# Side-chain edits in a minibinder against the aspartate carbamoyltransferase regulatory chain

The starting design is a 63-residue minibinder that lays a long loop and a β-strand against the regulatory chain of aspartate carbamoyltransferase from Thermofilum pendens. All structures and binding outcomes here are computed, and none comes from an assay.

Target sequence: MEEGLLVRKIREGTVIDHIPAGRALNVLKILGLTGREGLTIAVVMNVPSRKLGVKDIVKVEKRFLEPSEVDKIALIAPSATINIIRDFQVASKRRVEPPAVVTGILRCPNPNCVTNSEREPVTPRFVRVSLSPLKLKCAYCEETLSEAEIVDQLVSPYG

Starting design: QPKLPFDTDDGGDFNAPFYANEETTLELLSPRIGIRDEVETTIYVLETRKGEPVTILVIRKRQ

Modelled complex:
């Protein structure tokens, strides 16, 4: 066993870097990762970063992300970088970007919005109006969502 | 610039192994292990020589 080794190099999987400090566990929740899948997950928290001051990192063996998962990560960790690992090497590296239009994964906080109808609801649609800080606006009633509200919806057990 | 095992800003090795030893200037304070529902979570608490904390969680299915 190598002395002092805590996190090993992985052969295949995903490394999500540049996560804002404090949000790595939210990323695990979005990905539905609990450890029961038989995959090894490493979370490194509070690491010095030239870009962010301090960052979190998630490393998951044998797991790759779906486009919808990338979109959710982009909304809660807009600075994140997704690294795809194959044969122990970074095969691709991509910085996430919050979509200019977010459809179907957030709900409008306005109870009178057409997207909150009990019968035949219109799919929620939000337009990004700011990147830093992240802010979205409902395409139907113009109600806004702040970054904190977006994170709360995506990782909160409350609706 | 400090040499950190996760120095991945634009020029780093994003799959690099992570070590707690004198070369990384990180010292392991104490590990803690929790086991729940066949999932083992190991928490490593590390500290820079300036006392700044770094935490690592390793989560895997218990074998």
């Amino acid at each position: 066993m190598e002395e002092g080794l805590l996190v090993r190099k992985i052969r295949e999987g995903t490394v999500i870097d540049h996560i804002p400090a404090g949000r790595a566990l939210n990323v695990l929740k979005i990905l539905g990762l609990t450890g029961r899948e038989g995959l090894t997950i490493a979370v490194v928290m509070n690491v010095p970063s030239r870009k962010l001051g301090v960052k979190d990192i998630v490393k998951v063996e044998k797991r790759f992300l779906e486009p919808s998962e990338v979109d959710k990560i982009a909304l809660i960790a807009p600075s994140a970088t997704i690294n795809i690992i194959r044969d122990f090497q970074v095969a691709s590296k991509r910085r996430v970007e919050p979509p200019a239009v977010v459809t179907g994964i957030l709900r409008c906080p306005n109870p009178n919005c057409v997207t909150n109808s009990e019968r035949e609801p219109v799919t929620p649609r939000f337009v990004r109006v700011s990147l830093s800080p992240l802010k979205l606006k409902c395409a139907y009633c113009e109600e806004t969502l702040s970054e904190a509200e977006i994170v709360d919806q995506l990782v909160s057990p409350y609706g | 610039q400090p040499k950190l095992p996760f120095d991945t800003d634009d020029g780093g090795d994003f799959n690099a192994p992570f070590y707690a030893n004198e070369e990384t200037t990180l010292e392991l304070l104490s590990p803690r292990i929790g086991i729940r529902d066949e999932v083992e979570t190991t928490i490593y608490v590390l500290e820079t020589r300036k006392g700044e904390p770094v935490t690592i969680l390793v989560i895997r299915k218990r074998q």

The binder's third strand pairs with a target strand, its T55, L57 and I59 forming backbone hydrogen bonds with target M45, V43 and I41. In the binder's loop, F6 rests against hydrophobic target residues V44, V47 and I57, while T8 and D9 meet a polar patch around target D17, H18 and K55. Binder residues 15 to 20 then follow the target's N-terminal segment. Each design below edits, and is compared with, the working design, meaning the best one so far.

## Design 1: F14P

The loop residue F14, which lies against target D17, N83 and K93, becomes proline. This design comes out far ahead in the prediction and becomes the working design. Proline keeps the contact with target N83 and reaches V90, and neighbouring binder N15 gains a hydrogen bond to target K59. Proline's restricted backbone may hold the loop in a shape that suits this surface.

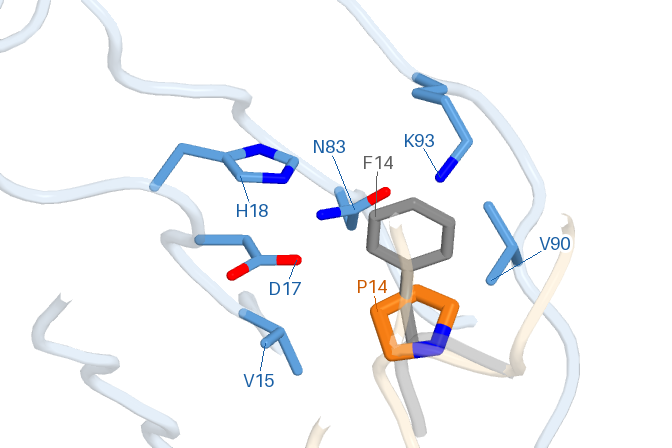
F14P, with the old side chain in gray, the new one in orange, and target residues including D17, N83, V90 and K93 in blue. The close-ups each come from a single predicted structure, whose polar contacts are dashed; the text counts only contacts that most of the models share.

## Design 2: D9E and N21I

Binder D9 hydrogen-bonds to target H18, S49 and the backbone of R50 and K51, whereas binder N21 only grazes target E3. Together, D9E and N21I are predicted to diminish binding and are dropped. Glutamate retains target H18 and K51 but loses S49 and R50, and isoleucine makes no lasting contact. The longer acid probably fits this polar site less well, although neither edit is tested alone.

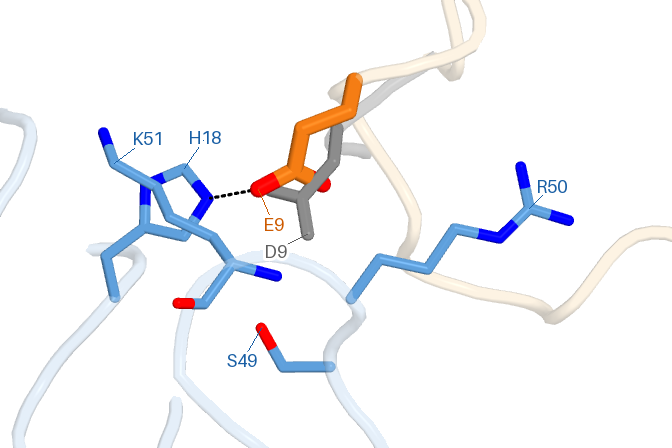
D9E beside target H18, S49, R50 and K51.

## Design 3: N21Q, L46V and V54A

N21Q lengthens the side chain near target E3, while L46V and V54A shorten strand residues that touch target L6 and V47, respectively. The combination comes out behind in the prediction and is set aside. Glutamine finds no stable partner, and both smaller residues merely brush the target. Lost hydrophobic packing is a plausible cause, despite a new contact between binder T48 and target P48.

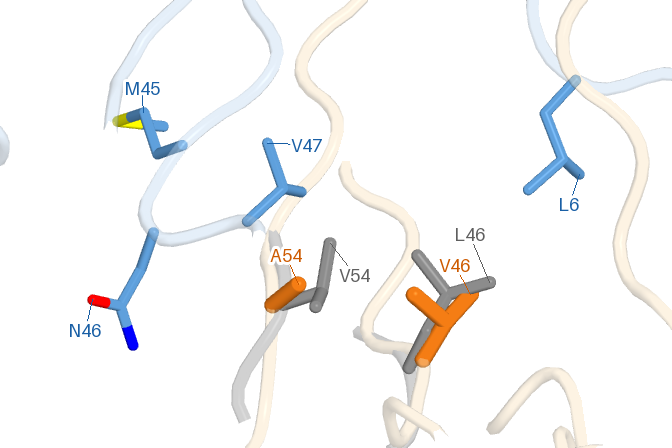
V54A and L46V with target L6, M45, N46 and V47.

## Design 4: F18I

Isoleucine replaces F18, a loop residue that bonds backbone to backbone with target L6 and V7 and leans on V7 and V44. The edit is predicted to boost binding and is kept. The backbone bonds and packing against target V7 survive, while the V44 contact and some others disappear. A β-branched residue may favor the extended backbone here, but the contacts alone do not explain the gain.

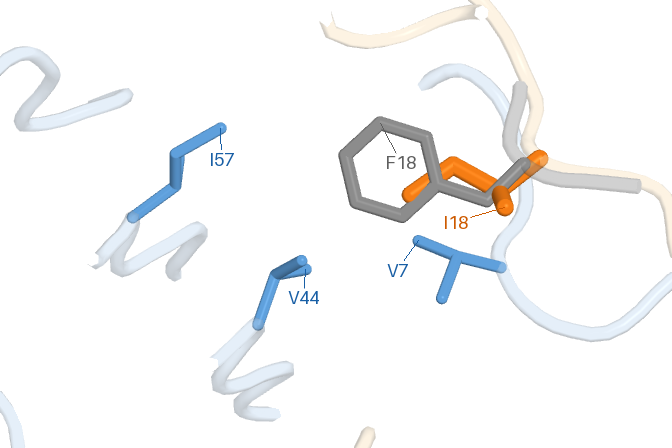
F18I with target V7, V44 and I57.

## Design 5: I59W

On the binder's third strand, I59 touches target I41 and pairs with its backbone. With tryptophan in its place, the design comes out far behind in the prediction, so isoleucine stays. The backbone pairing persists, and the ring additionally reaches target L28, G35 and V43. More contact need not mean a better fit, and the bulky indole may crowd the paired strands.

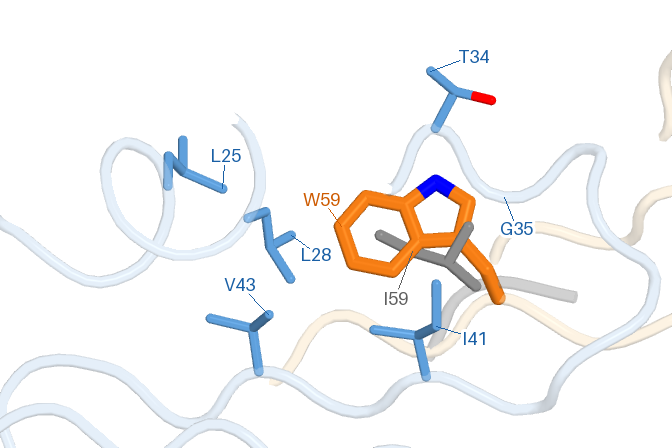
I59W among target L28, G35, I41 and V43.

## Design 6: K61S

Farther along that strand, K61 lies against target G38. Changing it to serine is predicted to diminish binding, and lysine is retained. Serine forms a backbone hydrogen bond with target G35 but gives up G38, suggesting that lysine's long side chain usefully covers this target loop.

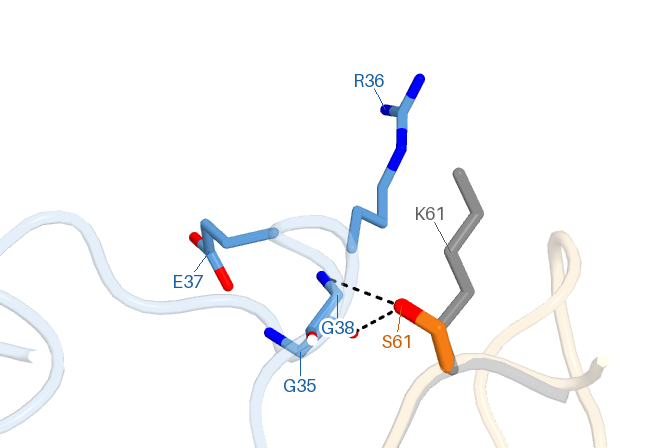
K61S beside target G35, R36, E37 and G38.

## Design 7: I59S

This edit puts a small polar residue where binder I59 meets target I41. It is predicted to diminish binding sharply and is discarded. Serine preserves the backbone bond but not the side-chain packing, and binder L57 loses contact with target V43 and M45. Strand pairing appears to need hydrophobic support at this position.

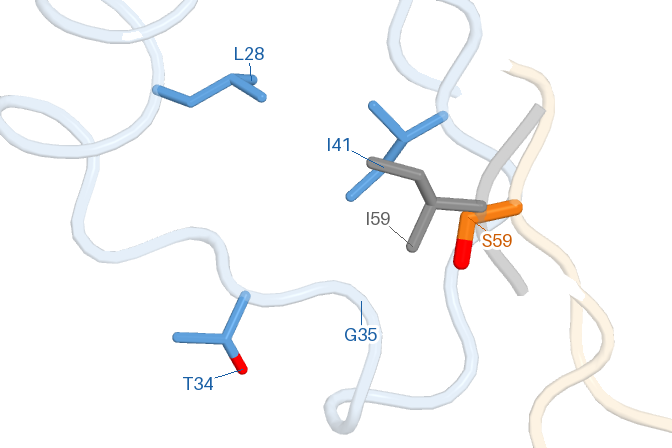
I59S with target L28, T34, G35 and I41.

## Design 8: N15E and A20Y

Binder N15 sits against target K9 and I85 and hydrogen-bonds to K59 and the backbones of I10 and F88. Binder A20 bonds to the backbone of target G4 and touches L6. With N15E and A20Y, the design comes out far behind in the prediction, and neither is kept. Glutamate forms a salt bridge with target K59 in place of the hydrogen bonds and loses the F88 bond, while tyrosine loses the L6 contact. Either change could be responsible, and the new charge pair evidently does not compensate.

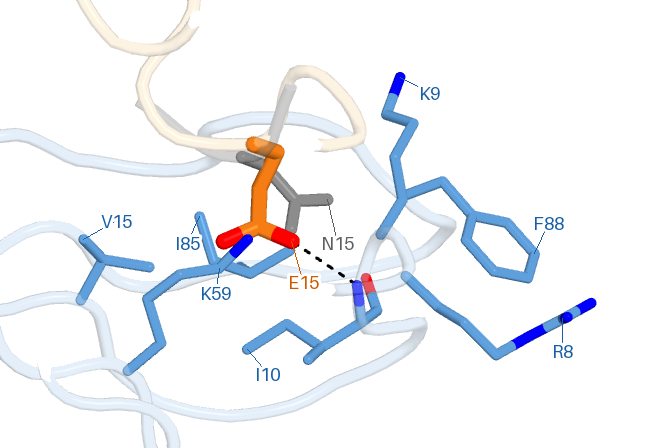
N15E among target K9, I10, V15, K59, I85 and F88.

## Design 9: N15W and P53N

Here the hydrogen-bonding N15 becomes tryptophan, and P53, whose backbone bonds to target N46, becomes asparagine. The pair is predicted to diminish binding and is dropped. Tryptophan spreads over target I10, I85, F88 and Q89 but no longer engages K59, and the bond to target N46 also goes. Both replacements of binder N15 disturb its polar network, which may account for the losses, though neither is isolated.

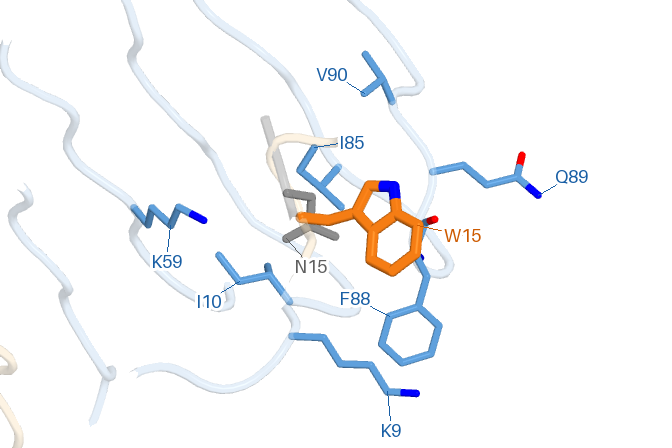
N15W with target I10, K59, I85, F88 and Q89.

## Design 10: L4N

Near the binder's N-terminus, L4 only skims target P48 in the working design. Asparagine here comes out level in the prediction and is not adopted. Its contact is just as faint, so this peripheral side chain probably contributes little.

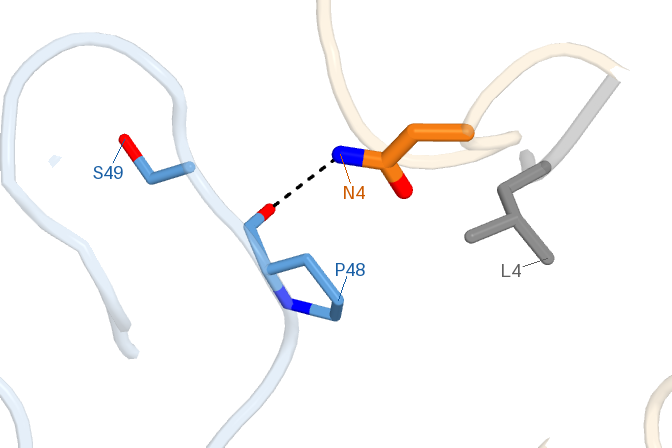
L4N near target P48 and S49.

## Design 11: P31E and R62A

These edits replace P31 in the binder's first strand and R62 near its C-terminus, neither of which holds on to the target. The design comes out ahead in the prediction, and both edits enter the working design. The new residues also stay clear of the target, although binder P17 regains contact with target R8. Direct contacts offer no clear explanation; removing a proline from a strand might help the binder's own fold.

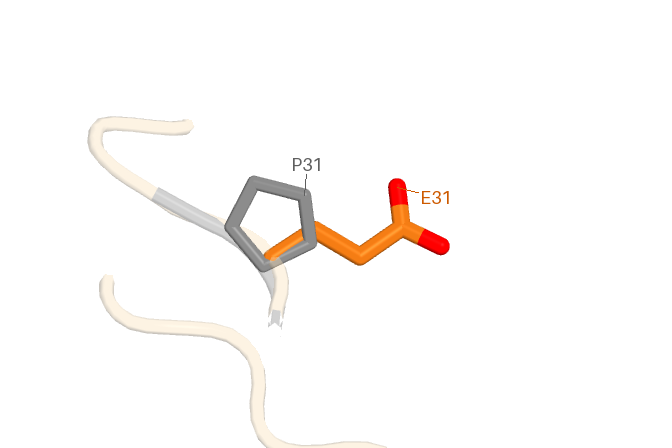
P31E, with no target residue close enough to be drawn.

## Design 12: A20H

Histidine replaces binder A20, which pairs with the backbone of target G4 and touches L6. Predicted binding is essentially unchanged, and alanine stays. Histidine keeps both interactions and also rests on target G4, suggesting that there is room for a larger residue but little reward.

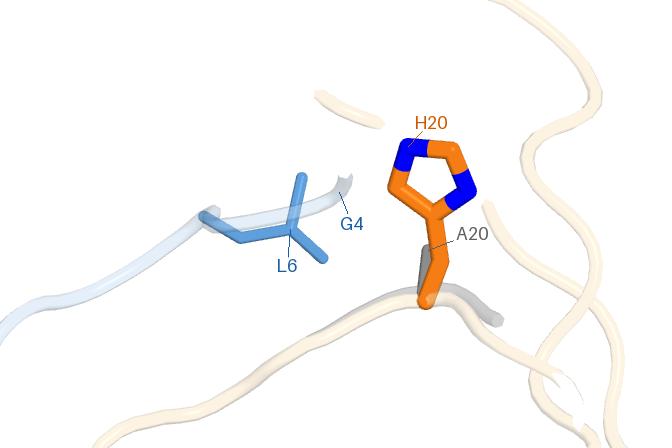
A20H beside target G4 and L6.

## Design 13: T8Q, T25G and P53I

Binder T8 hydrogen-bonds to target D17 and K55, binder T25 has no lasting target contact, and binder P53 bonds through its backbone to target N46. Editing them to glutamine, glycine and isoleucine is predicted to boost binding, and all three are carried forward. Glutamine bonds to target D17 and K93 and lies against H18; glycine stays out of contact and isoleucine nearly so. Binder D9 also gains a salt bridge with target K51, and binder E52 meets target P48. Glutamine's longer reach may help, but the credit cannot be divided.

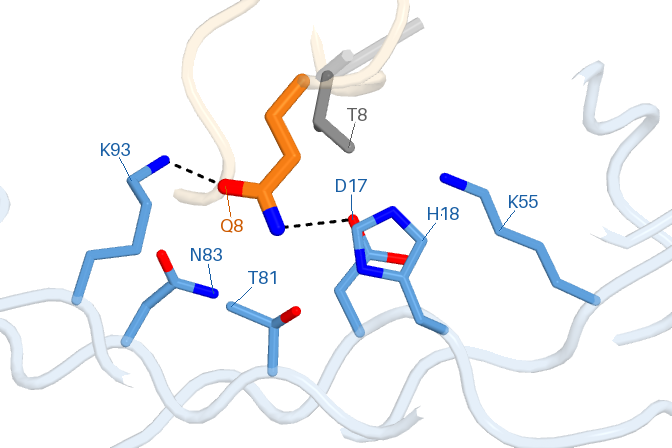
T8Q with target D17, H18, K55 and K93.

## Design 14: I59M

Methionine replaces binder I59, whose steady contact is now its backbone bond to target I41. The two designs come out about even in the prediction, and isoleucine remains. The bond holds, though a few contacts elsewhere lapse. Set beside tryptophan and serine, methionine suggests that this position needs a hydrophobic side chain of moderate size.

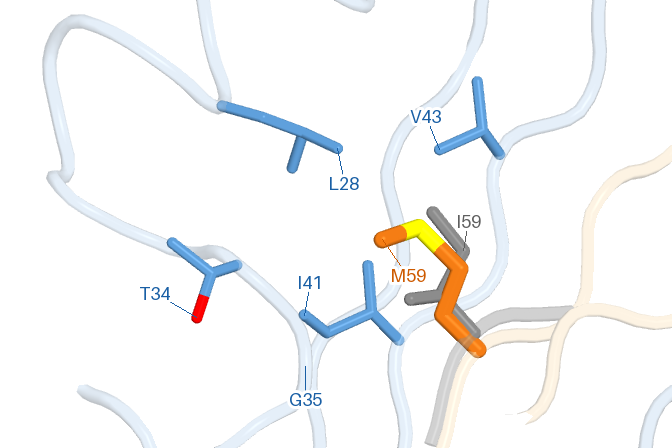
I59M among target L28, G35, I41 and V43.

## Design 15: D10Q, E52A and I53T

Before these edits, binder D10 forms a salt bridge with target R50, binder E52 touches target P48, and binder I53 grazes target M45 and N46. The replacements leave predicted binding about where it was and are not kept. The salt bridge vanishes, and alanine and threonine make only glancing contact. The lost interactions seem dispensable, perhaps because water competes well for surface charges.

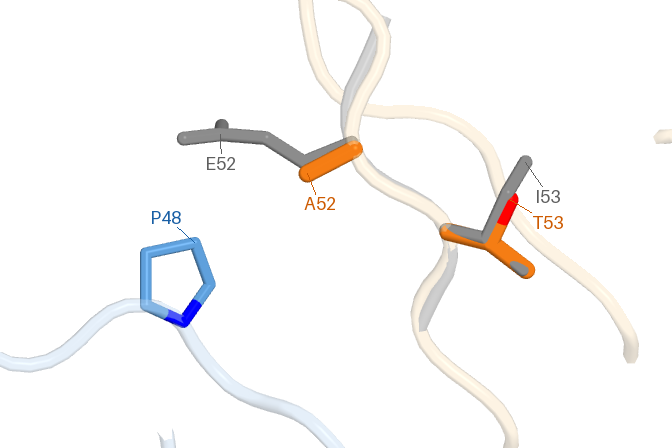
I53T and E52A near target P48.

## Design 16: I53W

Binder I53, at the fringe of target M45 and N46, becomes tryptophan. The prediction shows no real difference, so the working design stands. Even this large ring only brushes target N46, which suggests that the side chain points away from the interface.

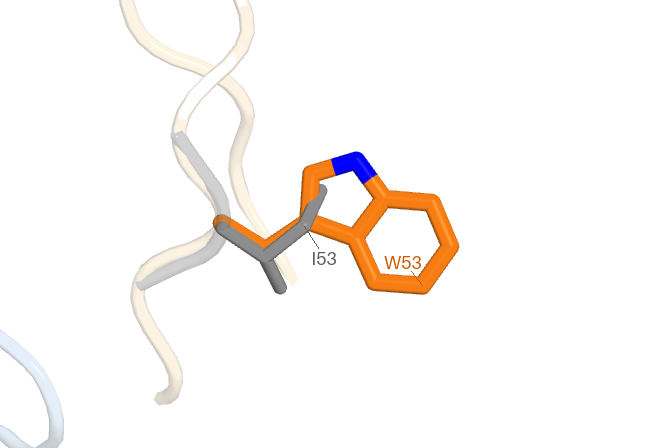
I53W, with no target residue near enough to be shown.

## Design 17: Q8T and Y19K

Q8T restores threonine where glutamine bonds to target D17 and K93, and Y19K replaces a ring lying on target E2, G4 and L5. This design comes out level in the prediction and is not adopted. Threonine again bonds to target D17 and K55, while lysine keeps the G4 and L5 contacts and bonds to the backbone of target M1. Both positions may be tolerant, or the two effects may cancel.

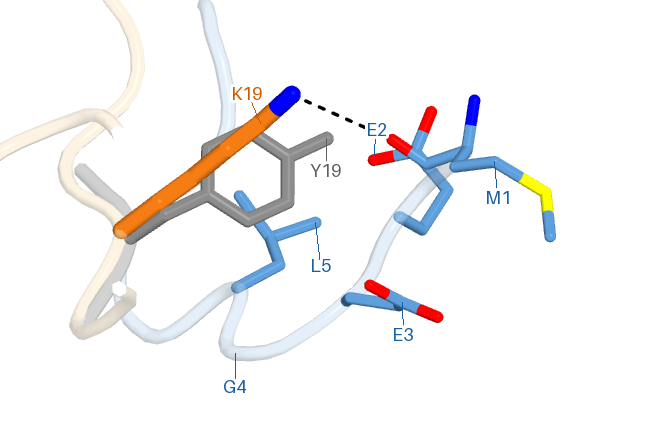
Y19K beside target M1, E2, G4 and L5.

## The final design: T8Q, F14P, F18I, T25G, P31E, P53I and R62A

Design 13 is the best overall, and it comes out far ahead of the start in the prediction, with a confidently modelled interface.

Final design: QPKLPFDQDDGGDPNAPIYANEETGLELLSERIGIRDEVETTIYVLETRKGEIVTILVIRKAQ

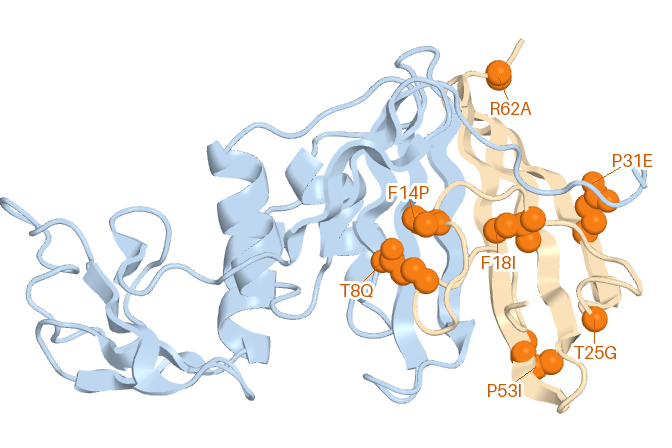
The final complex, with the target in pale blue, the binder in pale orange and side chains that differ from the start as orange spheres.

The predictions favor a binder that pairs backbones in two places: positions 55, 57 and 59 along target M45 to I41, and positions 18 and 20 along target V7 to G4. The clearest side-chain preferences in the binder are proline over phenylalanine at 14, isoleucine over phenylalanine at 18, a medium-sized hydrophobic residue at 59, and lysine over serine at 61. Combined edits suggest keeping the short polar D9 and N15 for their hydrogen bonds, and L46 and V54 to cover target L6 and V47. Binder position 8 appears to accept either glutamine or threonine as a partner for target D17, and positions 4 and 53 seem permissive.

The predictions disfavor both a very bulky and a small polar residue at binder position 59 and, less certainly, larger side chains at 9 and 15 or smaller ones at 46 and 54. On this target, modelled binding appears to depend more on how well a side chain fits than on how much it touches.